# Mutating a minibinder against ribonuclease VapC

The target is ribonuclease VapC from the TACK group.

Target sequence: MKISLVLDASAVAKWFVEEDESEEMRRIRDLHINGMVIIYIPSLLFVELSNALRYIGGLTPTDVINAIEALKILHLKVVSDLEVLDRAIEIAFNHSITVYDAVYVALARTTGSKLITYDKELLSKFSNIAGKASQIIKELSYTL

Starting binder sequence: MSEEEERKRARRESFKALIKMLATKMKSNLSEIEELLENGSEEDLEEIRELLKDVLEILKAMWRIVREELRAER

Predicted structure:
């Protein structure tokens, strides 16, 4: 039985810029590369990651384009935002979050995945499925 | 550290992370090819071909990124 994860832009950005928990995120990446976990992302992630990398600073447009190319090469499972949009809208209204953030929550619920995020609001409001990489790795060690 | 030096450091760290990620994926593909060859099945040739296509794409991306970085450092 294979464990599945959803990542948002705050998590994926740590693969491309050295920040707190980048080591843990690299462990998540390597689990995917070795076939130990399934990683789902919504198509929205590509846009949000591009924006996140733009605001971290120091990177050129080419650096961001190259990061997006590398992300595509990892062959994560990309799910169309439209496939989860109805559920995302309901979540956004019910929990007073943006539809953008709710897409990640909806995808995690639909796929039975844990959500890795560093967004404080998501961590607070969806603590039953959302966590930082360090938290999720610890949970995976009890299951794997 | 000046703002310019911080920007250069950020770009260098991003470059390293990117190349390491691509290299890790390439090594994984090459290891999978070795495992398939040990099995000796003709069914696996198409899968090996697909893994090699990925390796070629990764190599092209790494080559371009390194070339871009060398140009930027001049």

All structures and binding effects described here are computed predictions, and none has been measured.

## R11V

What does valine do at position 11, in the binder's first helix? R11V is predicted to impair binding. Arg11 rests against target Thr60 and forms a salt bridge with target Asp63. Valine has neither the reach nor the charge to do this, which may explain why the variant cannot be placed reliably on the target. The starting design remains the parent sequence.

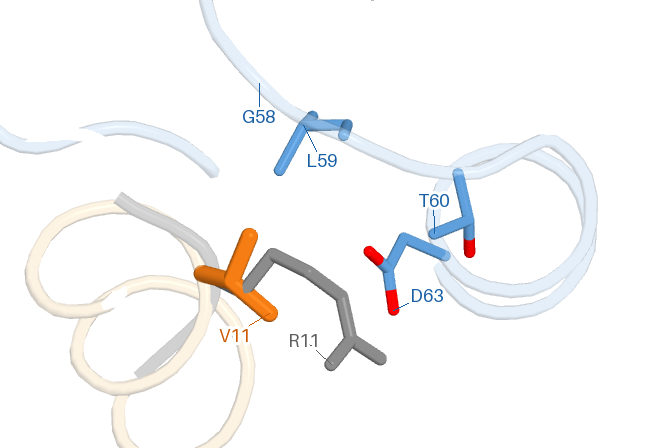
R11V near target Gly58, Leu59, Thr60 and Asp63, with the old side chain gray, the new one orange and target residues blue. Throughout, dashed lines are the polar contacts of just the one model drawn; some don't hold up in repeat predictions, and the text doesn't count them.

## I65V and E68I

How does the second helix take I65V with E68I? Predicted affinity decreases sharply, and both are dropped. In the parent sequence, Ile65 lies against target Asn66 and Glu68 hydrogen-bonds to it. Valine is shorter and isoleucine cannot make that bond, but with no dependable model of the complex, neither mutation can be singled out.

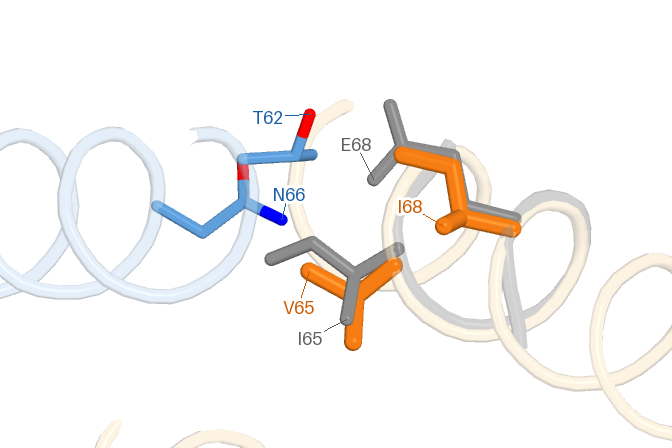
I65V and E68I beside target Thr62 and Asn66.

## R11Q and R64Y

What if an arginine in each helix is replaced? R11Q with R64Y is predicted to be strongly deleterious. Binder Arg11 pairs with target Asp63, while binder Arg64 pairs with target Glu69 and hydrogen-bonds to target Asn66. Removing both positive charges plausibly weakens the match to this acidic surface. No clear binding mode emerges, and the parent sequence stays.

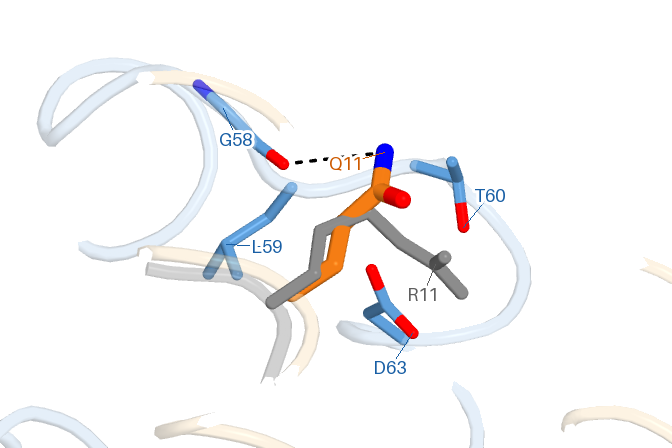
R11Q with target Gly58, Leu59, Thr60 and Asp63.

## L18K and K25S

How do L18K and K25S fare in the first helix? The variant is far inferior by the score and is discarded. Leu18 sits against target Phe16 and Asn66, whereas Lys25 only grazes target Ile33 and Ile73. Putting a charge into a nonpolar contact is the likelier cost, though the mutations are not separated and the variant's placement is uncertain.

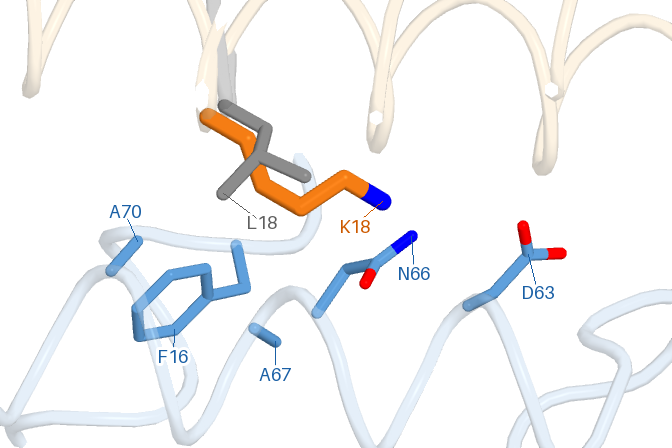
L18K among target Phe16, Asp63, Asn66, Ala67 and Ala70.

## R64P

What follows from proline at binder position 64? Predicted affinity decreases with R64P, so arginine stays. Proline cannot reproduce the hydrogen bond to target Asn66 or the salt bridge to target Glu69. It also lacks a backbone amide hydrogen and may distort the second helix, although there is no reliable bound structure to check.

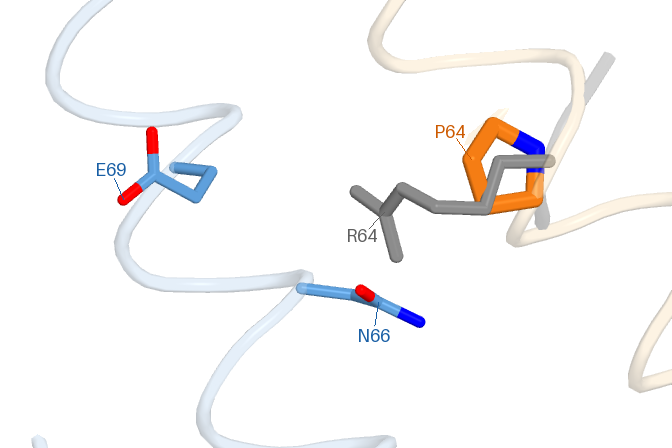
R64P opposite target Asn66 and Glu69.

## S14L

What happens when the first helix's Ser14 becomes leucine? S14L is predicted to improve binding. Serine hardly reaches target Phe16 and Leu59, but leucine nestles against both and against target Asp63, apparently filling a largely hydrophobic gap. Elsewhere, binder Arg11 gains contact with target Gly58, and binder Glu57 with target Ile73. This variant becomes the parent sequence.

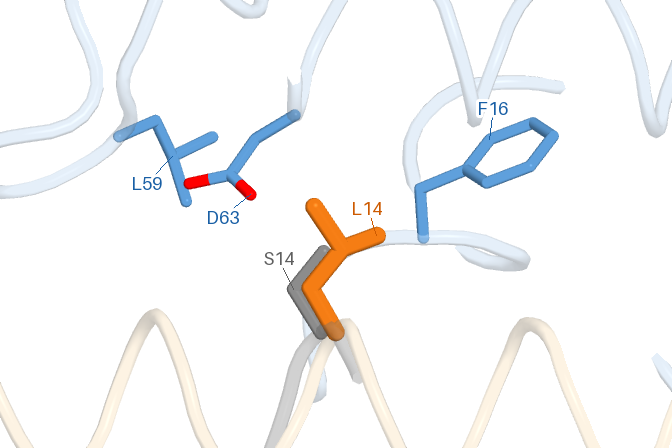
S14L with target Phe16, Leu59 and Asp63.

## L14W

How does tryptophan compare at the same position? L14W is predicted to impair binding severely. The ring keeps leucine's partners and adds target Leu53 and Ala67, yet the contacts just gained by binder Arg11 and Glu57 disappear. Its bulk may shift the binder out of a better overall fit, even while touching more residues. Leu14 is retained.

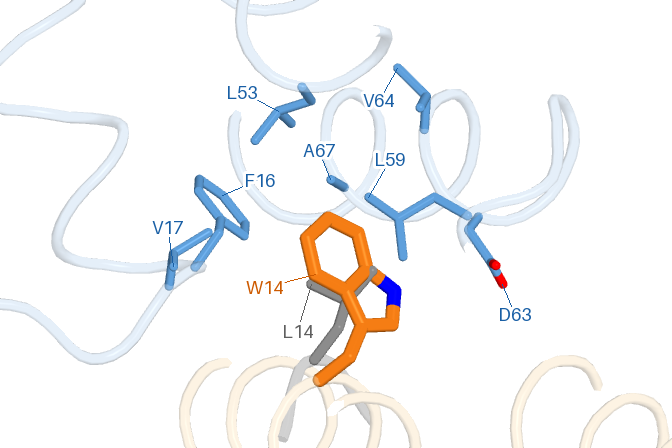
L14W among target Phe16, Leu53, Leu59, Asp63 and Ala67.

## E57Q

Does the charge at position 57, in the second helix, matter? E57Q is predicted to be neutral. Glutamine gives up Glu57's steady contact with target Ile73, while binder Asp54 comes to rest on target His75. The charge seems to contribute little, and the parent sequence is unchanged.

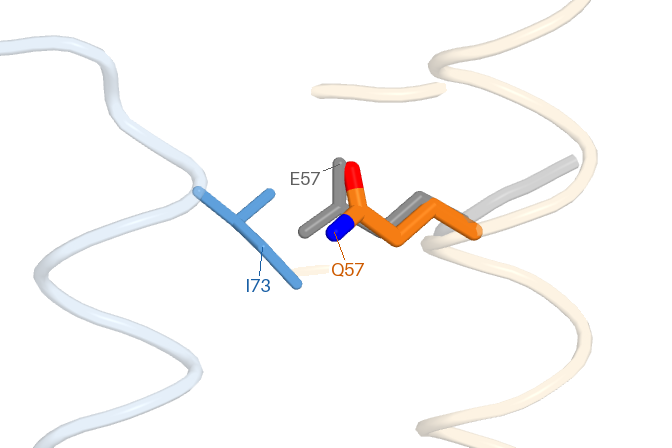
E57Q beside target Ile73.

## K25E and E57Q

What if K25E, in the first helix, accompanies E57Q? The pair is inferior by the score and is not kept. Lys25 lies along target Ile33 and Leu74, which Glu25 merely brushes, and Gln57 only skims target Ile73. Since E57Q alone is neutral, K25E is the probable cause. Lysine's longer hydrocarbon stem may suit this nonpolar patch better.

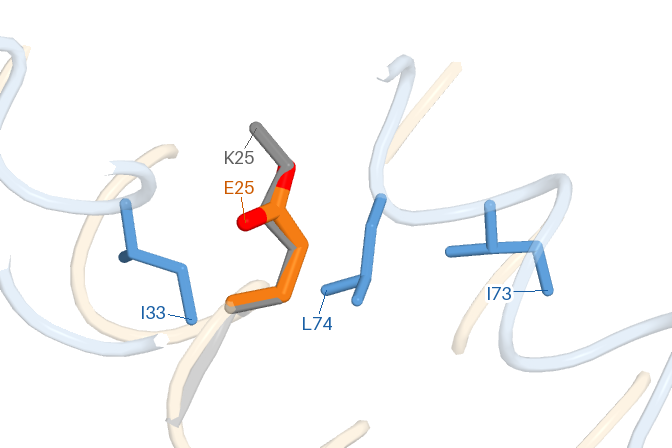
K25E near target Ile33, Ile73 and Leu74.

## A61L and R64K

What do A61L and R64K do together in the second helix? Predicted affinity increases, and both join the parent sequence. Ala61 scarcely meets the target, whereas Leu61 covers target Glu69, Ala70 and Ile73. Lys64 keeps the hydrogen bond to target Asn66 but loses the salt bridge to target Glu69. Binder Asp54 gains target His75 as binder Glu57 leaves target Ile73. Leucine's fuller packing is a plausible explanation, though its effect is not isolated.

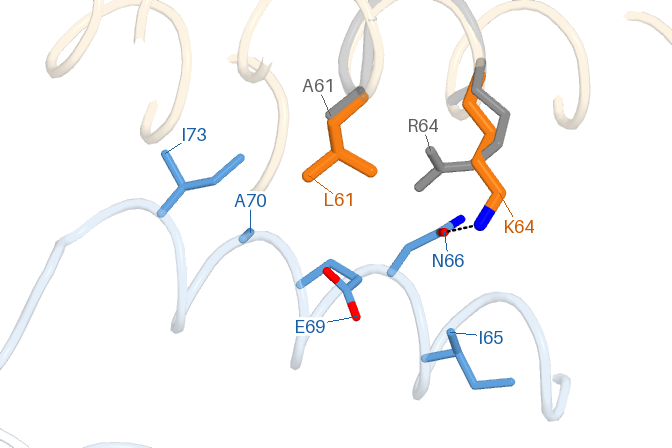
A61L and R64K facing target Asn66, Glu69, Ala70 and Ile73.

## E13R and L18D

How does the first helix respond to E13R with L18D? The combination is predicted to be deleterious and is set aside. Arg13 loses Glu13's faint contact with target Glu18. Of Leu18's target partners, Phe16, Asn66 and Ala67, Asp18 retains only Ala67. Although binder Ala17 now meets target Phe16, the result again suggests that position 18 suits a hydrophobic side chain.

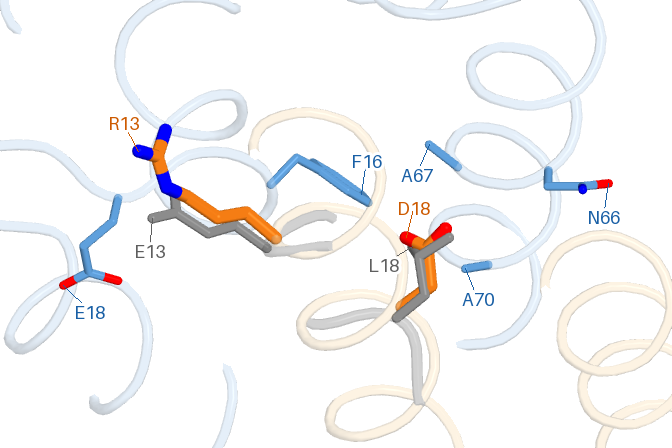
L18D and E13R with target Phe16, Glu18, Asn66 and Ala67.

## R7H and E68D

What comes of R7H and E68D, near the binder's two ends? Predicted affinity is essentially unchanged. His7 keeps Arg7's contact with target Gly58 and adds the neighbouring Gly57. Asp68 preserves the hydrogen bond to target Asn66 and also touches target Thr62. Both appear to be adequate substitutes, but neither is carried forward.

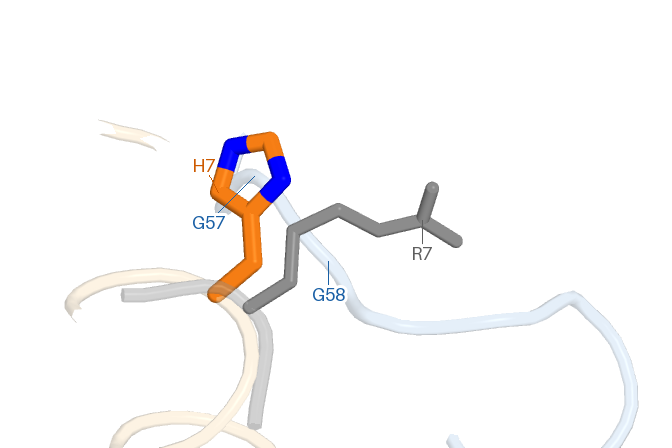
R7H beside target Gly57 and Gly58.

## T24Y and I58F

What is the effect of a new aromatic ring in each helix? With T24Y and I58F, predicted affinity decreases greatly. Tyr24 keeps threonine's contact with target Ile33, adds target Asp30 and hydrogen-bonds to target Asn34. Phe58, like isoleucine, meets target Ile73. However, binder Met21 loses target Ala70, and binder Ser28 loses its hydrogen bond to the backbone of target Ile33. One or both rings may push the surfaces apart. The parent sequence stands.

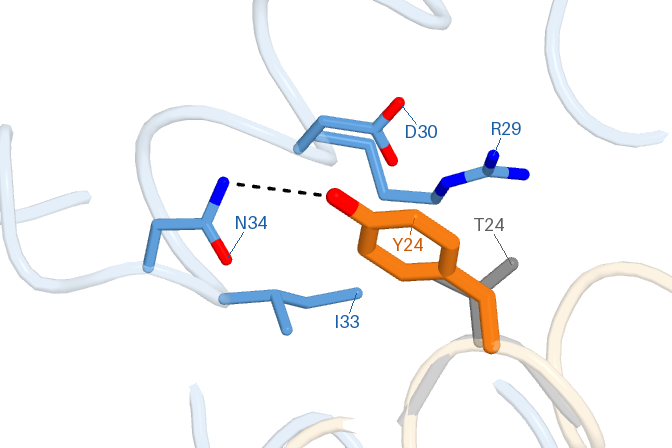
T24Y among target Arg29, Asp30, Ile33 and Asn34.

## S28A and L61H

Where do S28A in the first helix and L61H in the second lead? They are predicted to impair binding and are left behind. Ala28 lacks the hydroxyl that bonds to the backbone of target Ile33. His61 hydrogen-bonds to target Glu69 but gives up leucine's contact with target Ala70. Either loss could matter, and a new salt bridge from binder Lys64 to target Glu69 evidently does not compensate.

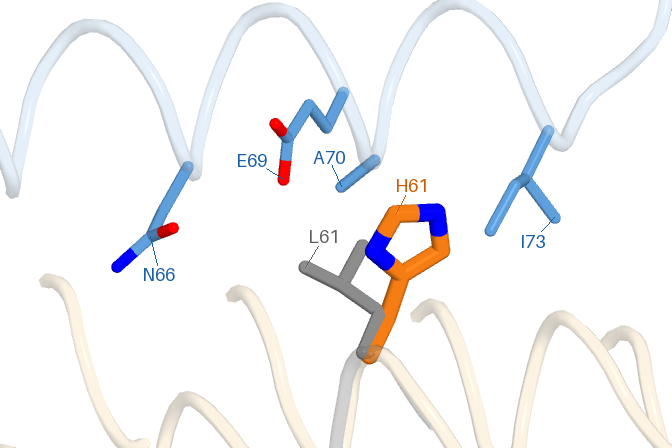
L61H with target Asn66, Glu69, Ala70 and Ile73.

## M21W and I65Q

What about M21W in the first helix with I65Q in the second? This variant is predicted to be highly deleterious and is rejected. Met21 fits among target Trp15, Phe16, Arg29, Ala70 and Leu74, while Ile65 leans on target Asn66. Rigid tryptophan may not fit where flexible methionine does, but no trustworthy complex is obtained, and I65Q may contribute.

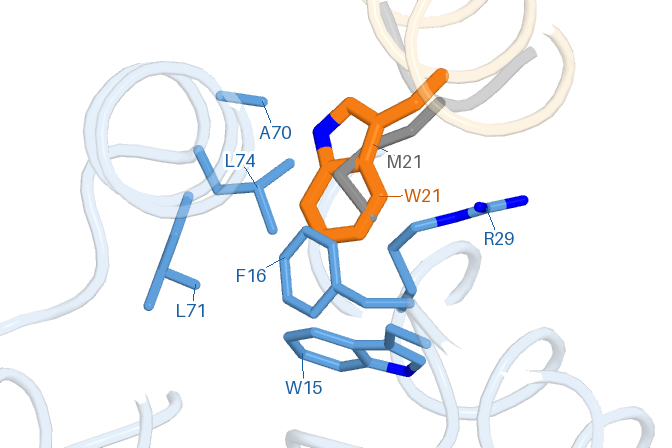
M21W among target Trp15, Phe16, Arg29, Ala70 and Leu74.

## E68S

How does serine compare with glutamate at binder position 68? E68S is about level by the score. The hydrogen bond to target Asn66 goes, and serine only brushes target Thr62, while binder Lys64 gains a salt bridge with target Glu69. The lost bond seems either minor or offset. The parent sequence keeps Glu68.

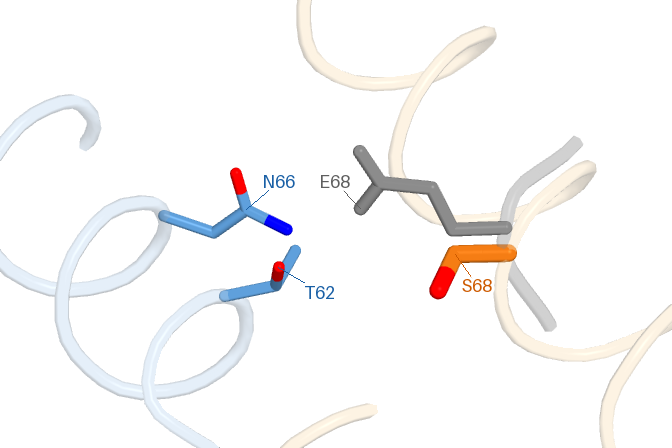
E68S near target Thr62 and Asn66.

## R7K and K20D

What results from R7K with K20D in the first helix? The pair is predicted to be beneficial and enters the parent sequence. Lys7 touches target Gly57 as well as Gly58. Lys20 has no lasting partner, but Asp20 forms a salt bridge with target Arg29. Meanwhile, binder Leu61 slips off target Ile73. The new charge pairing is an appealing explanation, although neither mutation is tested alone.

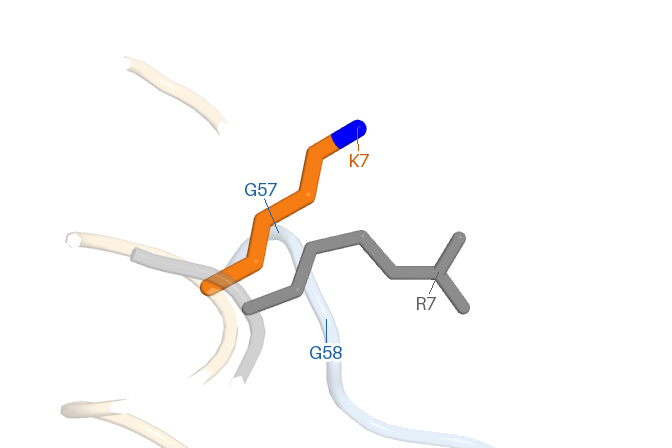
R7K beside target Gly57 and Gly58.

## R49V and I65V

What do two valines do in the second helix? R49V with I65V is predicted to be neutral and is not adopted. Position 49 makes no steady target contact with either side chain, and Val65 still meets target Asn66. Binder Lys64 and Glu68 lose their hydrogen bonds to that asparagine, and Glu68 settles on target Thr62, near the like charge of target Asp63. Binder Leu61 regains target Ile73, perhaps balancing these costs.

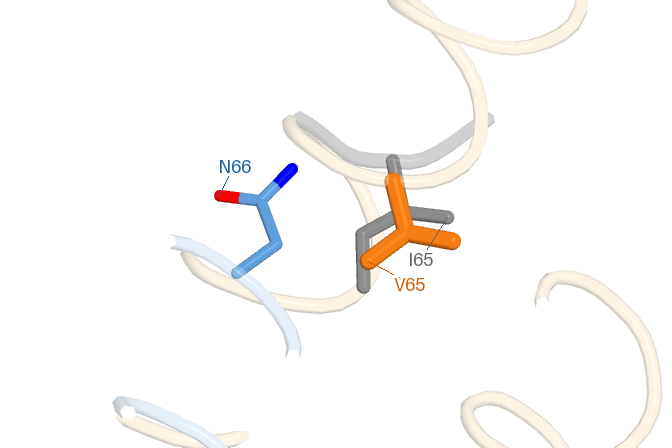
I65V next to target Asn66.

## The resulting design

The best design carries R7K, S14L, K20D, A61L and R64K. Its predicted affinity is far above that of the starting binder, and its interface is modelled with confidence.

Final sequence: MSEEEEKKRARRELFKALIDMLATKMKSNLSEIEELLENGSEEDLEEIRELLKDVLEILKLMWKIVREELRAER

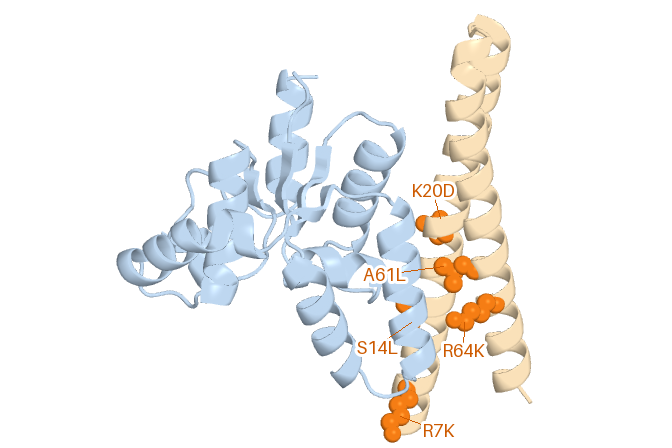
The final complex, with the target pale blue, the binder pale orange and side chains that differ from the start as orange spheres.

## What VapC wants from a binder

The predictions favor a core of medium-sized hydrophobic side chains. Binder Leu14, Leu18 and Met21 gather around target Phe16, while binder Leu22, Ile58 and Leu61 cover the patch at target Ala70 and Ile73. The evidence is clearest at position 14, where leucine outperforms both serine and tryptophan.

Around that core, they favor complementary charges, with binder Arg11 facing target Asp63 and binder Asp20 facing target Arg29. At target Ile33, the preferred arrangement has a compact Thr24, a long Lys25 and a hydrogen-bonding Ser28 on the binder. Binder Lys64, Ile65 and Glu68 meet target Asn66, though positions 65 and 68 accept some substitutions, as do 7, 49 and 57.

The predictions argue against proline at binder position 64 and against losing Arg11. Less directly, through paired mutations, they disfavor charge at 18, glutamate at 25 and aromatic rings at 21, 24, 58 or 61. A larger side chain appears most useful when it fills a gap while leaving the surrounding fit largely intact.